A tryptophan sits on a helix of the target, a bacterial DUF433 domain-containing protein, in a site that also takes in charged side chains, stretches of loop and a later helix bearing leucine and valine. The binder is a 75-residue minibinder. All structures and binding effects here are computed, so experiments might show something different.

Target sequence: MGKLFSEGITRTPGVCGGKACIAGHRVRVLDIVSWHEHQGMTPDEIVWHIPTITLADAYAALAYYHDHIAEIQQEMRDEAELEKEVRRNNPSPQASDRPNSTC

Starting binder: SRLSRLLRLLDELERTAGGPDARRYAELMRAVRRTHSAYARALAEGSPIGTIFFARVAYRNALDDSDHAIEKALQ

Predicted structure:
Amino acid sequence: MGKLFSEGITRTPGVCGGKACIAGHRVRVLDIVSWHEHQGMTPDEIVWHIPTITLADAYAALAYYHDHIAEIQQEMRDEAELEKEVRRNNPSPQASDRPNSTC
Amino acid sequence: SRLSRLLRLLDELERTAGGPDARRYAELMRAVRRTHSAYARALAEGSPIGTIFFARVAYRNALDDSDHAIEKALQ
């Protein structure tokens, strides 16, 4: 028995901040979309890196995105800010893209 | 920073809560610290993209769980 794409994407208060995520996995739609749109990863490559989800889950996330573009784009922007903050709070020599200090 | 403010808030809630609530706040603080360190380390070391992804997801989930708990406490 196959699962409908919409049944693979859920919004549950207290789970993933209430954001759309892959049911049962705490992987948000924005995470899949970010890899696909910004890293150029195919759904097959995404599943290879997140082996706990299925190929169907990855396609469901992308389909959801195209019905909710503005919402997911804002969430991706917020996530990018989070990454910048983590990099700033834990600078390391040349392991990041952050410019080096004067030392 | 948002992280520092979050941890201070959880610490304050832990100190003022009874039993099970205090334990929950302590668990949230440990999760936030552990996942933050793992995510920061994965970024700094240039870990494989999947490793960075899982670390980011774990950290964001710890933050969201903490925000949810704080909202509930302040209602």
């Amino acid at each position: 028995m196959g699962k409908l794409f919409s049944e693979g994407i859920t919004r549950t208060p207290g789970v993933c901040g209430g954001k759309a995520c892959i049911a049962g996995h705490r992987v948000r739609v924005l995470d899949i979309v970010s890899w696909h749109e910004h890293q150029g990863m195919t759904p097959d490559e995404i599943v290879w890196h997140i082996p706990t989800i299925t190929l169907a889950d990855a396609y469901a996330a992308l389909a959801y995105y195209h019905d909710h573009i503005a919402e997911i784009q804002q969430e991706m922007r917020d996530e990018a800010e989070l990454e910048k903050e983590v990099r700033r709070n834990n600078p390391s020599p040349q392991a990041s893209d952050r410019p080096n200090s004067t030392c | 920073s948002r992280l520092s403010r979050l941890l201070r808030l959880l610490d304050e809630l832990e100190r003022t809560a009874g039993g099970p609530d205090a334990r929950r706040y302590a668990e949230l603080m440990r999760a936030v610290r552990r996942t933050h360190s793992a995510y920061a380390r994965a970024l700094a070391e240039g870990s494989p993209i999947g490793t960075i992804f899982f670390a980011r997801v774990a950290y964001r989930n710890a933050l969201d769980d903490s925000d949810h708990a704080i909202e509930k406490a302040l209602q």

At the start, the binder's second helix lies against target Glu83, Val86, Arg87 and Asn90. Its third helix runs from the tryptophan, target Trp35, past Asp31 and Glu79 to the loop around Gly17. Every change is made in the binder, on the best design so far.

## Trial 1: positions 50 and 56

G50V + R56L is predicted to bind more tightly. Val50 rests against target His49, which glycine only grazed. Leu56 gives up arginine's salt bridges to target Asp31 and Glu79, but binder Arg60 picks up Asp31. Better packing or less crowding of positive charges could explain the gain. Both changes are kept.

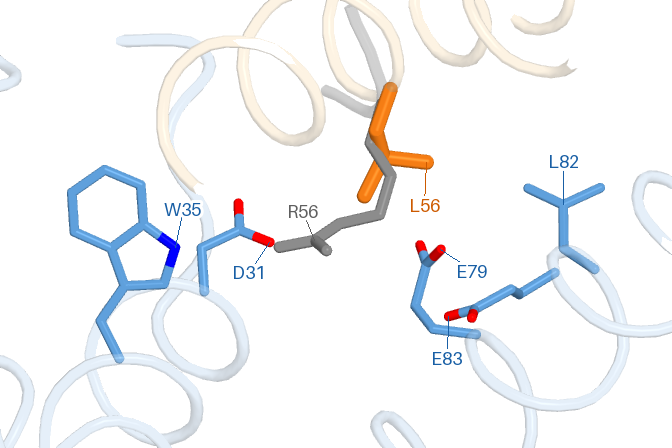
R56L near target Asp31, Glu79 and Leu82, with the old side chain gray, the new one orange and target residues blue. In every panel, a dashed line is a polar contact in that particular model; a bond that most other predictions lack is treated as absent in the text.

## Trial 2: positions 43 and 50

With L43R + V50S, predicted affinity decreases sharply, and the pair is dropped. Leu43 lay against target Glu83, Val86 and Arg87, and Val50 against target His49. The variant cannot be placed reliably, perhaps because two nonpolar contacts turn polar at once.

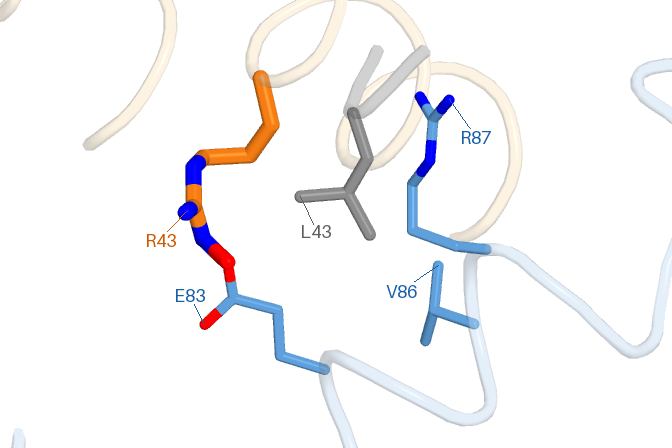
L43R beside target Glu83, Val86 and Arg87.

## Trial 3: positions 36 and 53

H36R + F53V is computed to be highly unfavorable and is discarded. His36 only brushed target Val86, whereas Phe53 covered target Val27, Asp31, Trp35 and Ile50. No dependable binding arrangement emerges. Valine may be too small for that patch, though Arg36 could also contribute.

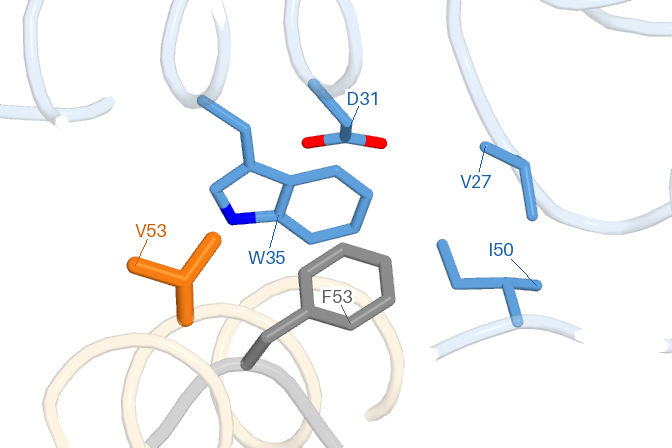
F53V among target Val27, Asp31, Trp35 and Ile50.

## Trial 4: positions 61 and 65

N61Y + D65Q is predicted to bind far more weakly and is set aside. Tyr61 meets target Arg26 as asparagine did, and neither residue at binder position 65 holds a lasting contact. Binder Val50 loses target His49, but the contacts hardly explain so large a decline.

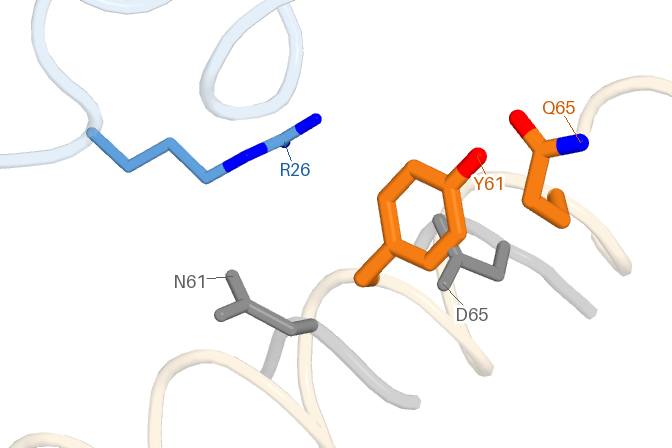
N61Y + D65Q with target Arg26.

## Trial 5: positions 37 and 60

After S37M + R60D, predicted affinity decreases steeply, so neither stays. Ser37 had no regular partner, while Arg60 formed salt bridges with target Asp31 and Glu79. The new placement is uncertain, but aspartate would probably repel both acids.

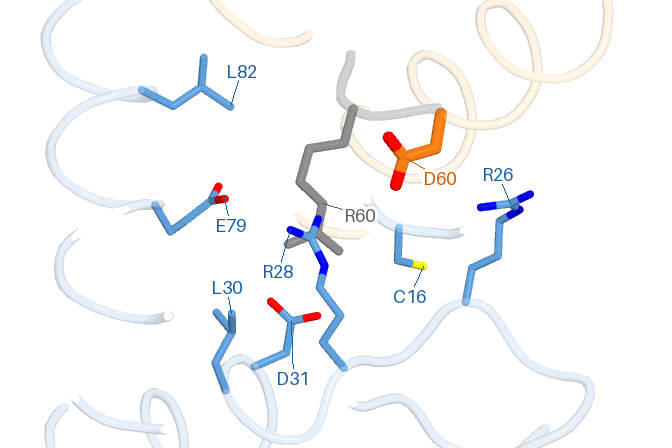
R60D amid target Arg28, Asp31 and Glu79.

## Trial 6: positions 43 and 53

L43Q + F53P is computed to be strongly unfavorable and is rejected. It replaces the binder's nonpolar contacts around both target Val86 and target Trp35, leaving no convincing complex. Proline, lacking a backbone amide hydrogen, may also disrupt the third helix.

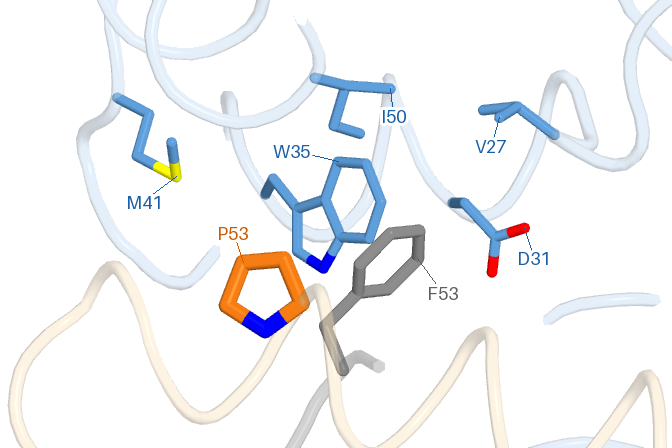
F53P near target Asp31, Trp35 and Ile50.

## Trial 7: positions 1 and 56

S1T + L56K is predicted to bind more weakly and is not kept. Thr1, like serine, skims target Glu85. Lys56 meets target Glu79 more fully than leucine did, yet binder Ile49 loses target Trp35. Together with trial 1, this suggests that positive charge suits position 56 poorly, despite the nearby acid.

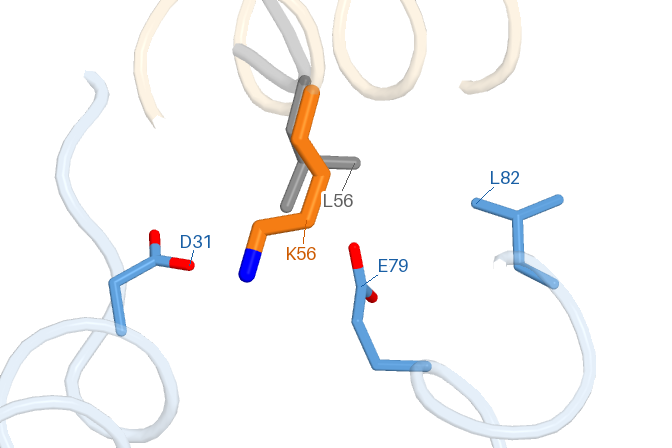
L56K with target Asp31, Glu79 and Leu82.

## Trial 8: positions 40 and 49

For A40E + I49F, predicted affinity decreases greatly, and the pair is dropped. Ala40 lightly touched target Val86 and Asn90, and Ile49 rested on target Trp35 and Gln39. Either larger side chain might fit badly, but without a reliable structure the cause remains open.

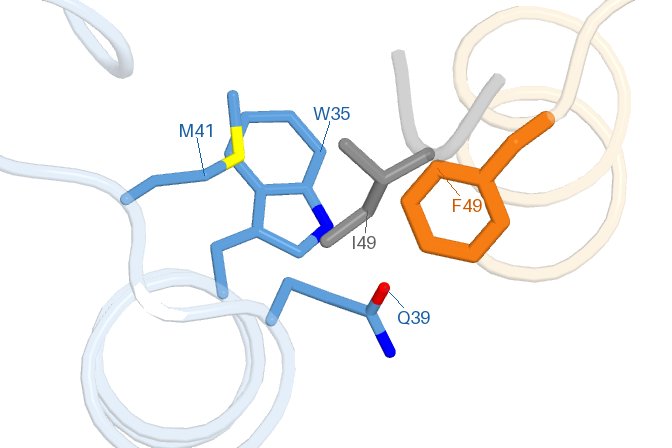
I49F beside target Trp35, Gln39 and Met41.

## Trial 9: positions 54 and 65

F54W + D65L is computed to be unfavorable and is left behind. Neither original residue held a steady contact, and only Trp54 gains a faint one, with target Thr52. The binder shifts, however, and its Arg60 loses target Arg28 and Asp31 while nearing the like-charged target Lys19, which may account for the cost.

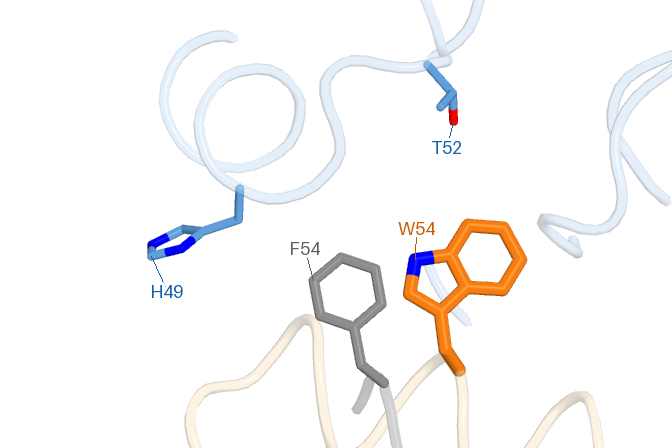
F54W near target His49 and Thr52.

## Trial 10: positions 49 and 68

With I49F + H68Y, predicted affinity increases, and both are carried forward. Phe49 keeps isoleucine's contacts with target Trp35 and Gln39, while Tyr68 settles on target Gly14, which histidine only grazed. Binder Val50 now reaches Trp35 too. Since I49F also appeared in trial 8, A40E becomes the likelier cause of that loss.

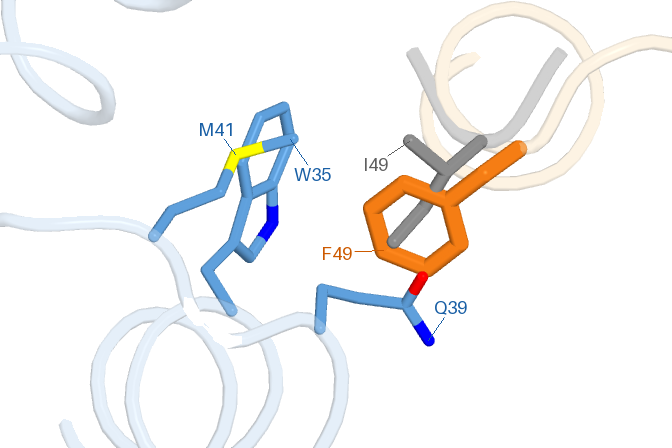
I49F with target Trp35, Gln39 and Met41.

## Trial 11: positions 49 and 50

F49R + V50S is predicted to bind more weakly and is discarded. Arg49 retains phenylalanine's partners, adding target Met41 and a hydrogen bond to target Gln39. Ser50, though, loses target Trp35 and scarcely reaches His49. The added contacts apparently cannot make up for reduced hydrophobic cover.

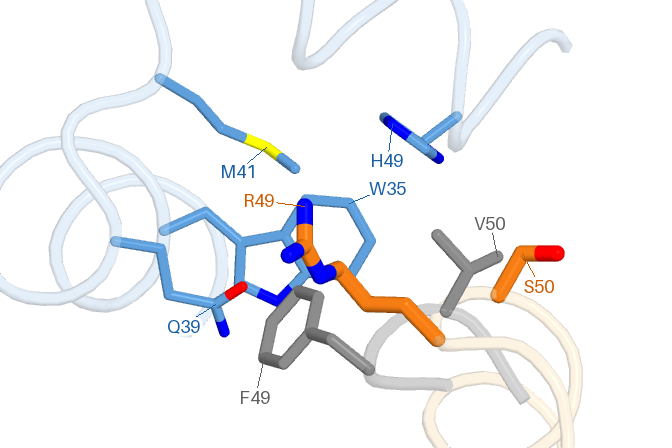
F49R + V50S among target Trp35, Gln39, Met41 and His49.

## Trial 12: positions 44 and 64

A44S + D64W is computed to be very unfavorable, so neither stays. Binder position 44 has no consistent partner either way. Asp64 made a hydrogen bond to the backbone of target Gly17 and a salt bridge with target Arg28. Trp64 lies against both and target Cys16 but forms neither bond, the probable source of the loss.

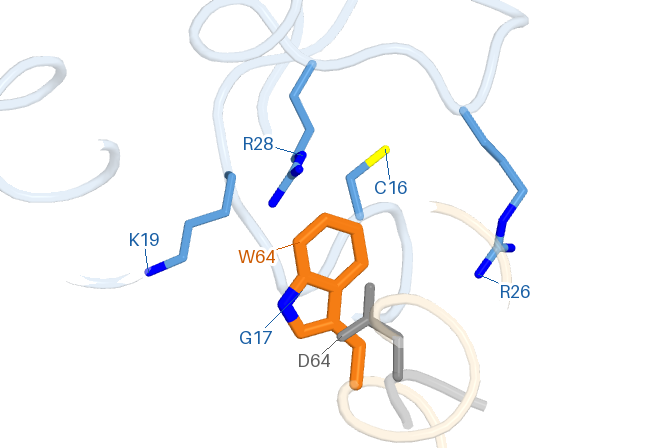
D64W beside target Cys16, Gly17 and Arg28.

## Trial 13: positions 53 and 59

F53H + Y59D is predicted to bind much more weakly and is rejected. Phe53 covered target Asp31, Trp35 and Ile50, and Tyr59 leaned on target Leu82. The variant finds no clear placement, plausibly because more polar side chains suit these largely nonpolar surfaces poorly.

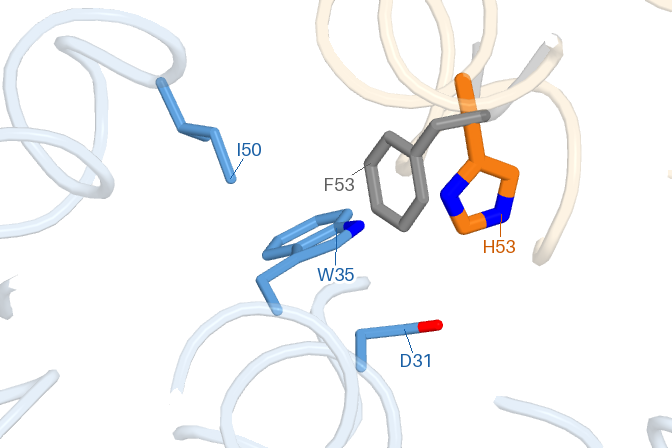
F53H with target Asp31, Trp35 and Ile50.

## Trial 14: positions 1 and 52

S1M + I52R is computed to be favorable, and both are kept. Their own contacts do not explain it: Met1 skims target Glu85 as serine did, and position 52 still has no steady partner. The benefit may be indirect, as binder His36 gains a hydrogen bond to target Asn90 and binder Tyr59 reaches target Val86.

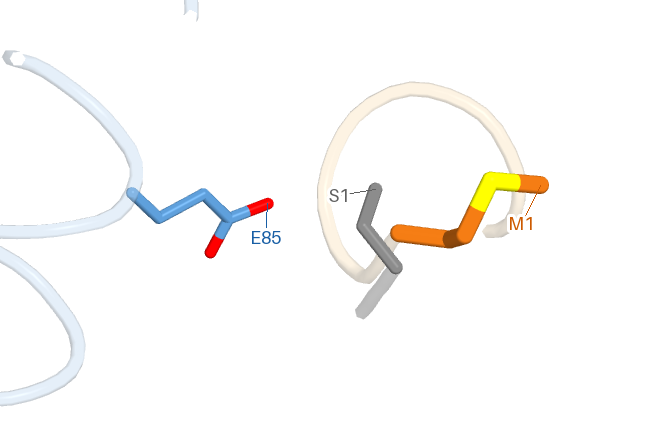
S1M near target Glu85.

## Trial 15: positions 36 and 64

With H36T + D64Y, predicted affinity decreases sharply, and the pair is dropped. Thr36 loses the hydrogen bond to target Asn90. Tyr64 spreads over target Cys16, Gly17, Lys19 and Arg28 but forfeits aspartate's hydrogen bond and salt bridge. As in trial 12, aromatic bulk seems a poor substitute.

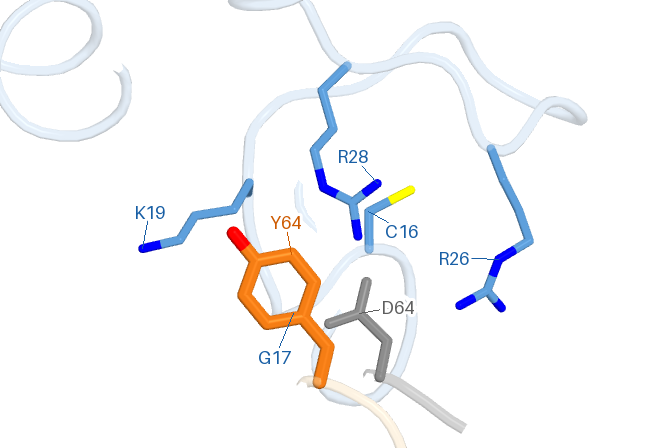
D64Y amid target Cys16, Gly17, Lys19 and Arg28.

## Trial 16: positions 53 and 60

F53A + R60L is predicted to bind far more weakly and is not kept. Of phenylalanine's partners, Ala53 retains only target Trp35. Leu60 touches target Glu79 and Leu82 but cannot form arginine's salt bridges. Both losses probably matter, and binder His36 also lets go of target Asn90.

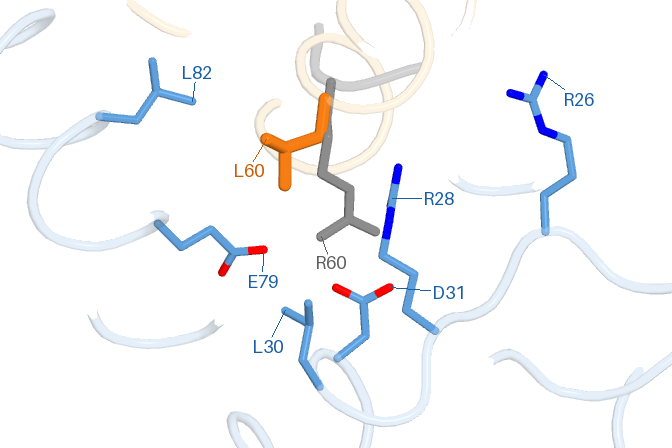
R60L with target Arg28, Asp31, Glu79 and Leu82.

## What the predictions favor

The best design overall, from trial 14, carries S1M + I49F + G50V + I52R + R56L + H68Y. It is predicted to bind far more tightly than the start, with a confidently modelled interface.

Final binder: MRLSRLLRLLDELERTAGGPDARRYAELMRAVRRTHSAYARALAEGSPFVTRFFALVAYRNALDDSDYAIEKALQ

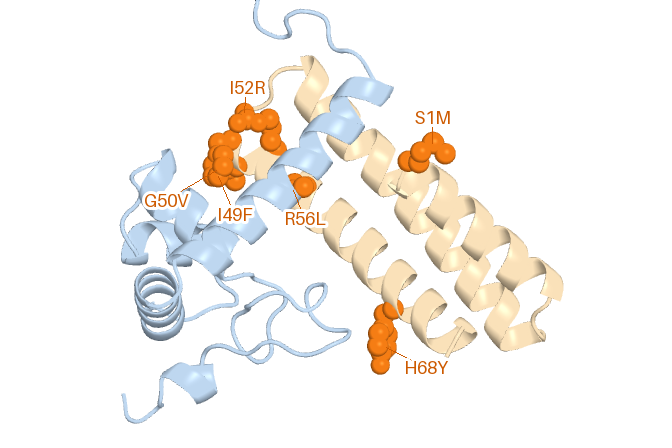
The final complex, with the target pale blue, the binder pale orange and side chains that differ from the start as orange spheres.

Because changes came in pairs, preferences at single positions are inferences. The predictions favor hydrophobic cover around target Trp35 from binder Phe49, Val50 and Phe53, and around target Leu82 and Val86 from binder Leu43 and Tyr59. They also favor matched charges: binder Arg60 for target Asp31 and Glu79, and binder Asp64 for target Arg28 and the Gly17 backbone. Uncharged Leu56, His36 facing target Asn90, and Tyr68 on target Gly14 round out the preferred binder surface.

The predictions argue against shrinking Phe53, making the hydrophobic positions polar, or placing glutamate at binder position 40. They also disfavor trading the charges at binder positions 60 and 64 for packing alone, even when the replacement touches more of the target.